Reading a nanobody interface against YhbY

The starting design was a 126-residue nanobody (VHH), modelled with all three CDR loops against a largely helical face of YhbY, a ribosome assembly RNA-binding protein from Gammaproteobacteria. The structures and outcomes described here were all computed, and none was measured.

Target sequence: MELSERQKRYLRALGHRLQPVVRLGAAGASEAVVQELDRALAHHELLKVKVRAADRRQRDALLARLCEATGAALVLRIGHTALLYRPRPEDPRIKLPPP

Starting nanobody: QVQLQESGGGLVQAGGSLRLSCAASGNTSSIIRMGWYRQAPGKERELVASITISGYTKYADSVKGRFTISRDNAKNTVYLQMNSLKPEDTAVYYCAALVSLRFDRPVYSPEGMDYWGQGTQVTVSS

Predicted complex (target, then binder):
């Protein structure tokens, strides 16, 4: 999913006060974790995840794979926290501004 | 273990439609995504469409607007509705399931999928 910079700024503002709803550890690529994230995205559309990995490279790789597997876009990552967005296929709850 | 069984392939004239089905059995609770891949003679296997457990879909550009993937969770079955078929859609269509996420390969690559069906032939005559 491709988001414009305008759309990312909008989503960052909406997500500023969110608390992480999914936590990913060193084993964070298990099917159970991916299924949990998929369900959370379907319910919330926009959510934060907390990512713990051995180093920055592993963290970024894990986030990339999770976004690929779920179809989520990475809106923002600061430290161990990432803001992910995936709209519902029909009638998204979050109405994005034009690109 | 997960077993996948495709059905619904066949011969159809250009402009026609077919609906493929893929029934999953075994340890289906471990499935992250299911999808359809196709392989034409002399070509590499390529993604056609995929769907997550929650129903989020992805399509190859070549089939967008013509093909629709859907799932019936009660039957552990995924469908591919193929409309406006073209001769270039002729291929063996494979159902595939992802149950583990690997970092050393792209998620949608054929090498990234864990289980495959036997394939069903789709032939579109001009």
């Amino acid at each position: 999913m491709e988001l414009s910079e305008r759309q990312k700024r909008y989503l960052r503002a909406l997500g500023h006060r969110l608390q992480p709803v999914v936590r990913l550890g060193a084993a964070g690529a298990s099917e159970a974790v991916v299924q949990e994230l998929d369900r959370a995205l379907a319910h919330h559309e926009l959510l934060k995840v907390k990512v713990r990995a051995a180093d920055r490279r592993q963290r970024d790789a894990l986030l990339a794979r999770l976004c690929e597997a779920t179809g989520a876009a990475l809106v923002l990552r600061i430290g161990h926290t990432a803001l992910l967005y995936r709209p519902r296929p029909e009638d998204p709850r979050i109405k994005l501004p034009p690109p | 273990q997960v077993q996948l069984q495709e059905s619904g392939g066949g011969l159809v004239q250009a402009g026609g439609s077919l609906r493929l089905s893929c029934a999953a059995s075994g340890n289906t609770s471990s499935i992250i995504r299911m999808g359809w891949y196709r392989q034409a003679p002399g070509k590499e296997r390529e993604l056609v469409a995929s769907i997550t457990i929650s129903g989020y879909t992805k399509y190859a550009d070549s089939v967008k607007g013509r093909f629709t993937i859907s799932r019936d969770n009660a039957k552990n079955t995924v469908y591919l509705q193929m409309n406006s078929l073209k001769p270039e859609d002729t291929a063996v269509y494979y159902c595939a399931a992802l149950v583990s996420l690997r970092f050393d390969r792209p998620v949608y690559s054929p090498e990234g999928m864990d289980y495959w069906g036997q394939g069903t032939q789709v032939t579109v005559s001009s």

Numbering runs sequentially along each chain and follows no antibody scheme. In CDR1, the backbones of Ser29 and Ile31 hydrogen-bonded to target Gln35, while Ile32 lay against target Glu31 and Val34. In CDR2, Thr52 and Ser54 bonded to target Asp38. CDR3 placed Leu101 on a mostly hydrophobic patch and ran along target Arg65, Glu68 and Ala69. Each variant was made from, and compared with, the incumbent, meaning the best design so far. All edits were to the binder.

With I31D and L101G, predicted binding came out far weaker than for the starting design, and no reliable pose emerged. Glycine removed the side chain that had covered target Ala29, Val34, Arg65, Leu66 and Ala69, while aspartate added a charge where the backbone had bonded to target Gln35. Either could have been responsible.

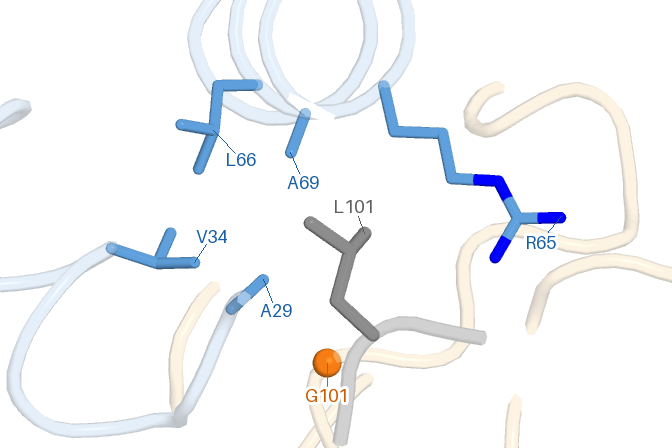
L101G beside target Ala29, Val34, Arg65, Leu66 and Ala69, with the old side chain gray, the new one orange and the target's residues blue. The close-ups each come from a single predicted structure, whose polar contacts are dashed; the text goes by what most predictions agree on, which may be fewer bonds.

The Y56Q and L101E variant was predicted to be much less able to bind, again without a credible pose. Glutamine gave up the CDR2 ring that had rested on target Gly71 and Arg86. Glutamate brought a charge to Leu101's hydrophobic patch, where shedding water would probably be costly.

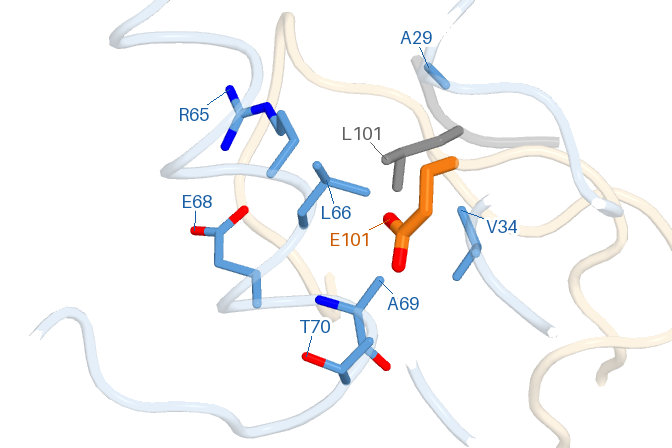
L101E laid onto the earlier pose, near target Val34, Arg65, Leu66 and Ala69.

For R33K with I53R, the computed verdict was a large loss. Arg33 in CDR1 had lain on target Ala69 and bonded to its backbone, whereas Ile53 in CDR2 only grazed target Asp38. Lysine might not reproduce arginine's bonding geometry, but the variant could not be placed confidently enough to tell.

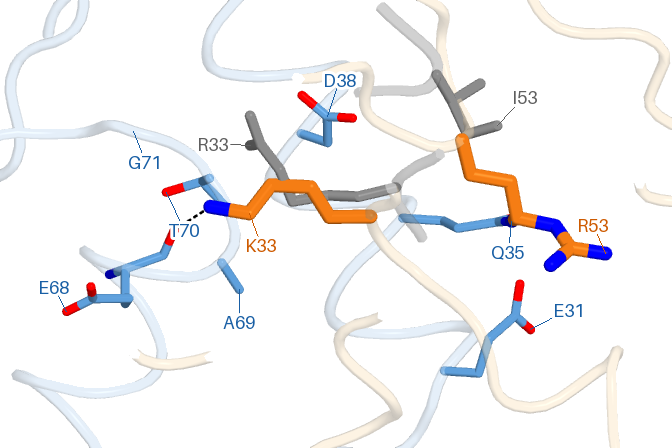
R33K and I53R near target Glu31, Asp38 and Ala69.

With S54N, predicted binding was far weaker, and the pose became uncertain. Ser54 had hydrogen-bonded to target Asp38 and Arg86, with its backbone also bonding to Asp38. This single edit suggested that polarity was not enough, and that the site needed serine's short reach.

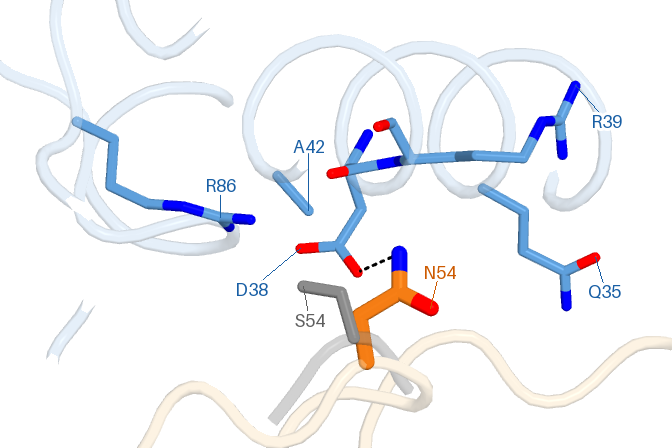
S54N near target Asp38, Ala42 and Arg86.

The T52N and L101F variant was expected to bind less well. Asn52 lost threonine's hydrogen bond to target Asp38 and bonded to the backbone of target Ala69, which binder Arg33 no longer touched. Phe101 kept leucine's contacts and added target Leu62. The rearranged bonds may explain the loss, though the edits were not separated.

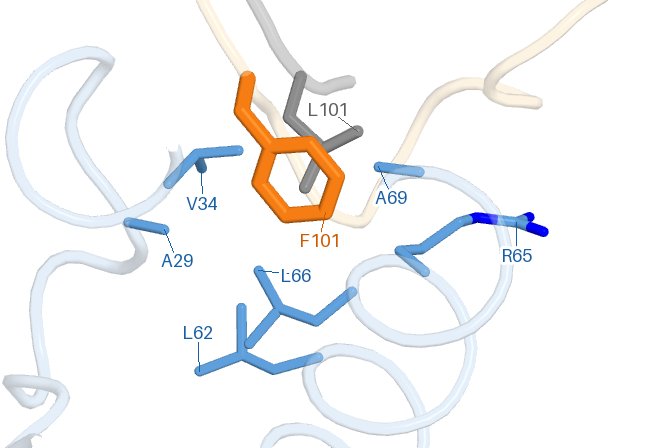
L101F against target Val34, Leu62, Arg65 and Leu66.

For I53Y with P106D, the prediction was a large loss, with no dependable pose. Ile53 had only brushed target Asp38, and Pro106 in CDR3 had only brushed target Arg65 and Glu68. Such light contacts did not explain the result, although removing a proline can loosen a loop.

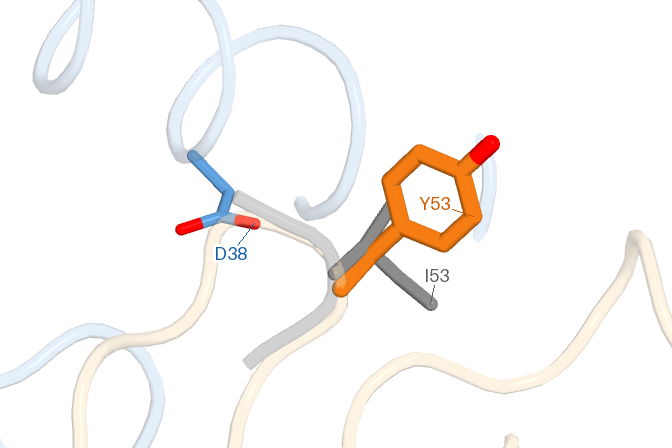
I53Y near target Asp38.

With I53P and Y56W, predicted binding came out stronger, and this variant became the incumbent. Pro53, like isoleucine, scarcely met target Asp38. Trp56 kept tyrosine's contacts with target Gly71 and Arg86 and added Thr70. The broader ring may have covered this surface better, and proline may have stiffened CDR2.

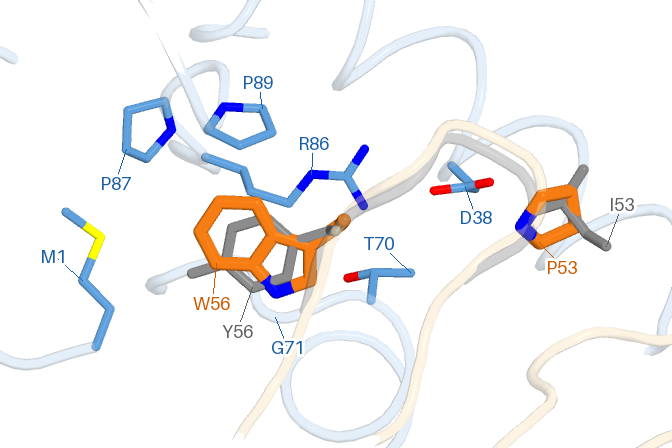
Y56W and I53P near target Asp38, Thr70, Gly71 and Arg86.

The P106D and V107R variant was modelled as much less able to bind and had no trustworthy pose. Val107 had lain against target Glu68 and Ala69, with its backbone bonded to Glu68. Arginine might seem a natural partner for that glutamate, but no benefit appeared. Both variants carrying P106D had now fared badly, casting suspicion on it without isolating it.

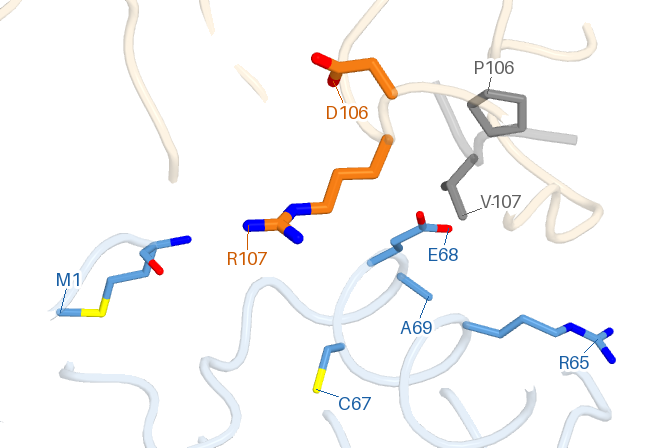
V107R and P106D near target Arg65, Glu68 and Ala69.

For L101M with R105S, the computed verdict was a loss. Met101 held target Val34, Arg65 and Ala69 but no longer reached Leu66. Ser105 preserved the backbone bond to target Arg65, while binder Phe103 lost its own and Val107 gained contact with that arginine. Flexible methionine may have filled the patch less well, though serine could have contributed.

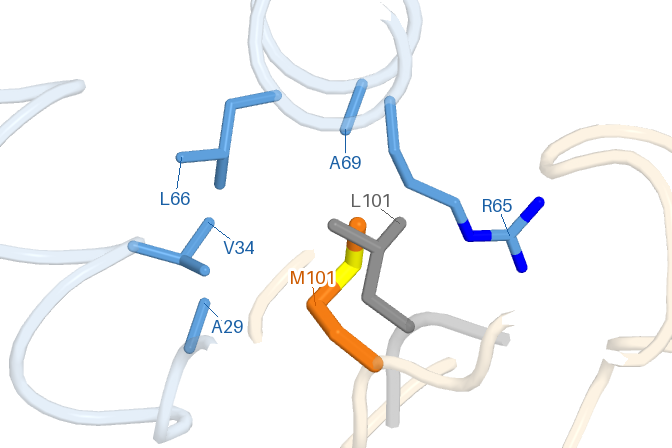
L101M near target Val34, Arg65, Leu66 and Ala69.

With F103K and V107Y, predicted binding came out stronger, and both edits entered the incumbent. Lys103 gave up phenylalanine's packing on target Leu62 and Arg65 and its backbone bond to Arg65. Tyr107 lay on target Glu68 and Ala69, without valine's backbone bond. Binder Leu101 left target Leu66 and gained packing and a backbone bond with target Glu31, while Arg33 lost its bond to target Ala69. With so much given up, the contacts did not readily explain the gain.

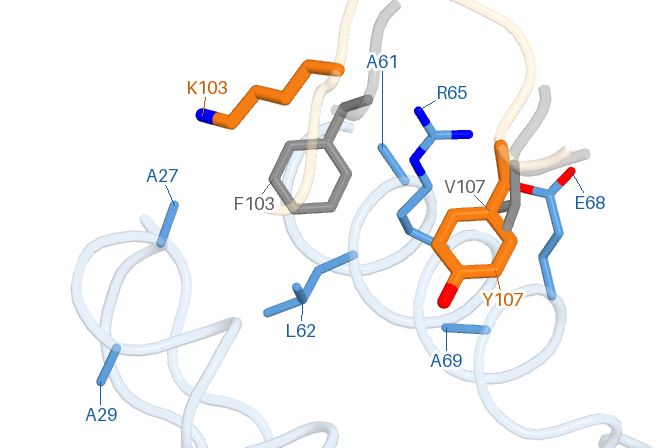
V107Y and F103K near target Leu62, Arg65, Glu68 and Ala69.

The W56Y variant was predicted to be less able to bind. Tyrosine touched the same target residues as tryptophan, Thr70, Gly71 and Arg86, but binder Leu101 stopped packing on target Glu31. This lone reversal supported tryptophan, perhaps because its larger surface seated the whole binder better.

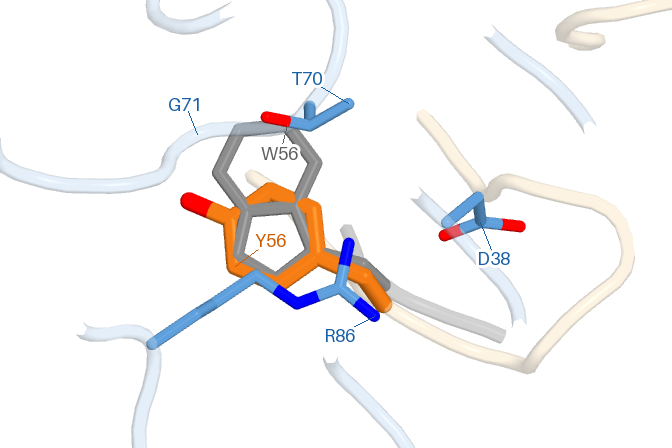
W56Y beside target Thr70, Gly71 and Arg86.

For S100V, the verdict was a predicted loss. Both serine and valine at this CDR3 position made only glancing contact with target Glu31, so the contacts offered no explanation. A branched side chain may have suited the loop's shape less well.

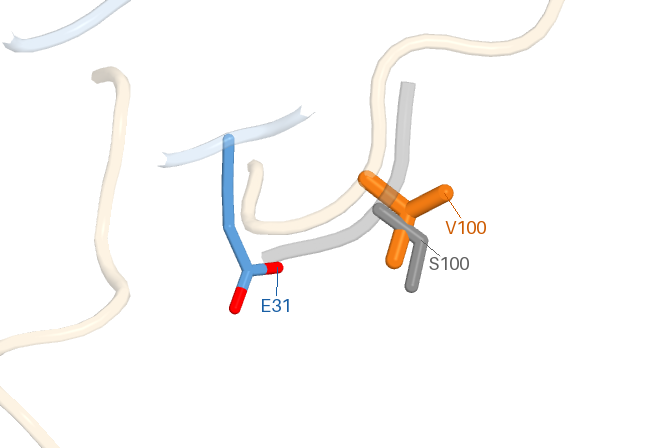
S100V near target Glu31.

With T52N and P53I, predicted binding was far weaker, and no convincing pose was found. The edits removed the threonine that bonded to target Asp38 and the neighbouring proline. Asn52 had now appeared in two losing variants, consistent with a preference for threonine, although the earlier one had kept a pose with Ile53 also present.

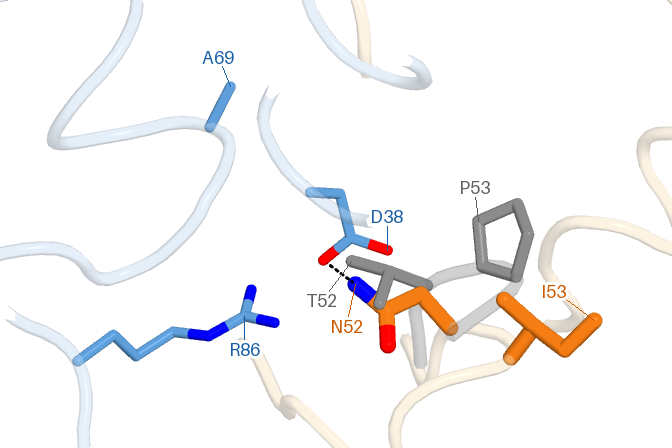
T52N and P53I near target Asp38, Ala69 and Arg86.

The L101D and R105Q variant was expected to bind less well. Asp101 touched target Ser30 and Glu31 and bonded to the Glu31 backbone, while Gln105 kept the backbone bond to target Arg65. Placing one carboxylate near another was plausibly unfavorable, but the effect of losing Arg105 could not be separated.

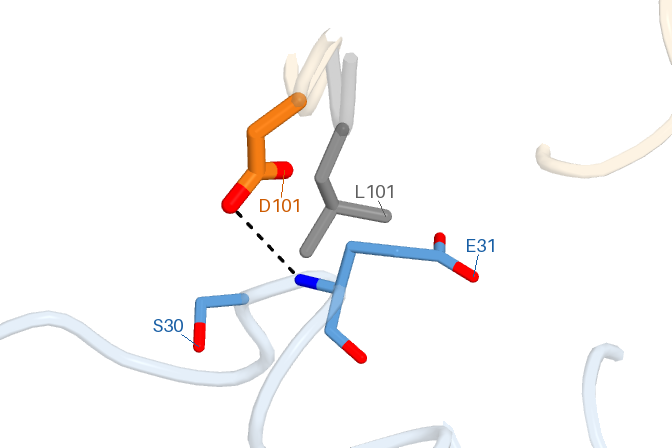
L101D near target Ser30 and Glu31, with the old binder laid onto the new pose.

For I31L with W56Y, the computed verdict was a loss. Leu31 retained the bond to target Gln35, as a backbone interaction would allow. Tyr56 kept the ring's contacts, and binder Leu101 again stopped packing on target Glu31. This resembled W56Y alone and said little about leucine.

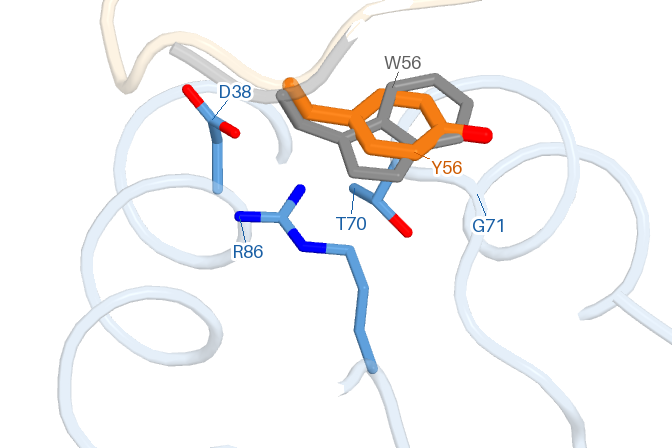
W56Y near target Asp38, Thr70, Gly71 and Arg86.

With W56Y and K103F, predicted binding came out about equal to that of the incumbent, which stayed in place. Tyr56 had the same partners as tryptophan, and Phe103 regained packing on target Leu62 and Arg65. Since W56Y alone had lost ground, phenylalanine appeared to compensate. By inference, the earlier gain from F103K and V107Y probably owed more to tyrosine.

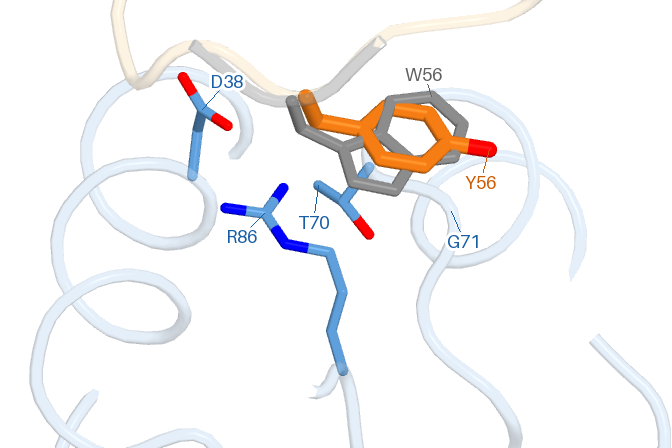
W56Y alongside target Thr70, Gly71 and Arg86.

The S54H and Y107H variant was predicted to be far less able to bind, and its pose was unreliable. One histidine replaced the small hydroxyl between target Asp38 and Arg86, and the other replaced the larger ring on target Glu68 and Ala69. Given the asparagine result, position 54 alone might have accounted for this.

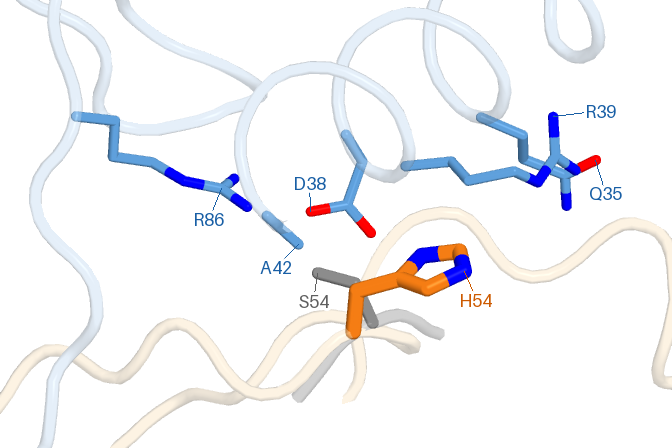
S54H near target Asp38, Arg39 and Arg86.

For S54K, the prediction was a large loss, without a settled pose. Lysine could in principle pair with target Asp38, but it was much longer than serine and brought a positive charge near target Arg86. Every replacement tried here was larger than serine, which pointed to a tight geometric requirement.

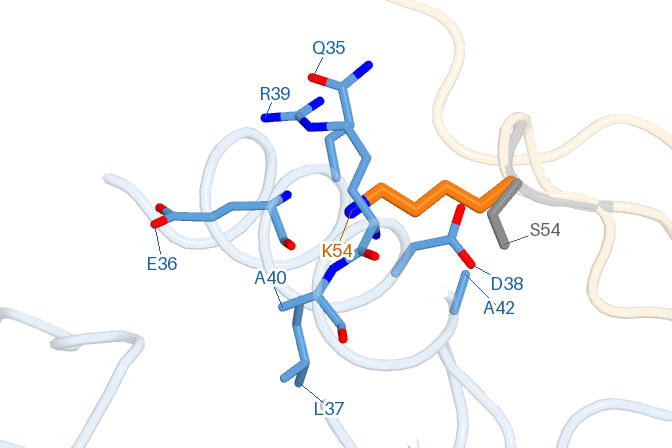
S54K laid onto the earlier pose, near target Asp38, Arg39 and Ala42.

With L101F, predicted binding came out stronger, and the edit was carried forward. Phe101 kept leucine's packing and backbone bond with target Glu31 and extended over target Ala29, Val34, Arg65 and Leu66. The ring apparently covered the hydrophobic patch more fully. The same edit had been part of a loss alongside T52N, so either that partner or the earlier background had probably masked its value.

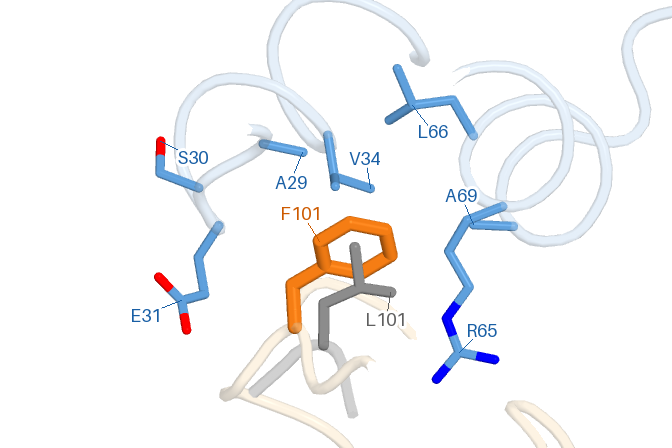
L101F against target Ala29, Glu31, Val34, Arg65 and Leu66.

That variant was the best overall. It carried I53P, Y56W, L101F, F103K and V107Y, had a confidently modelled interface, and was predicted to bind far better than the starting design.

Final nanobody: QVQLQESGGGLVQAGGSLRLSCAASGNTSSIIRMGWYRQAPGKERELVASITPSGWTKYADSVKGRFTISRDNAKNTVYLQMNSLKPEDTAVYYCAALVSFRKDRPYYSPEGMDYWGQGTQVTVSS

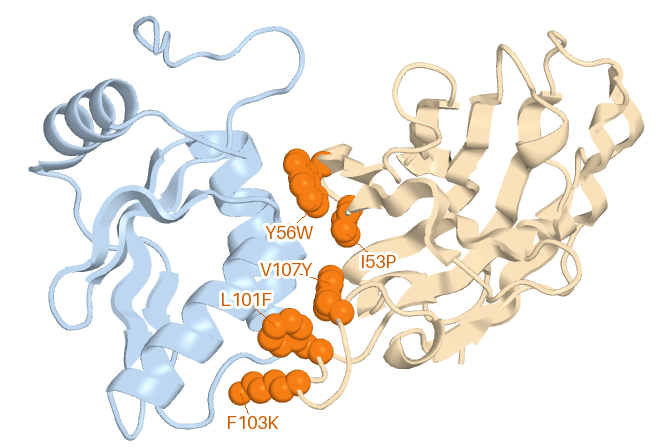
The final complex, with the target pale blue, the binder pale orange and the side chains that differ from the start as orange spheres.

Against this target, the predictions favored small hydroxyl side chains at binder positions 52 and 54, with threonine bonding to target Asp38 and serine bridging Asp38 and Arg86. They favored broad aromatic rings elsewhere: Trp56 over target Thr70, Gly71 and Arg86, Phe101 on the patch around target Val34 and Leu66, and probably Tyr107 along target Arg65, Glu68 and Ala69. Backbone bonds from binder positions 29 and 31 to target Gln35, and from 102 and 105 to target Arg65, supported the interface, as did Ile32 on target Val34 and Tyr108 on target Glu68. Pro53 and Lys103 were retained without proof of individual benefit, and phenylalanine may suit 103 better. The predictions argued most clearly against enlarging Ser54, and also against Val100 and returning to Tyr56. Less certainly, because the edits came in pairs, they disfavored Asn52, Asp106, and glycine, methionine or an acidic side chain at 101.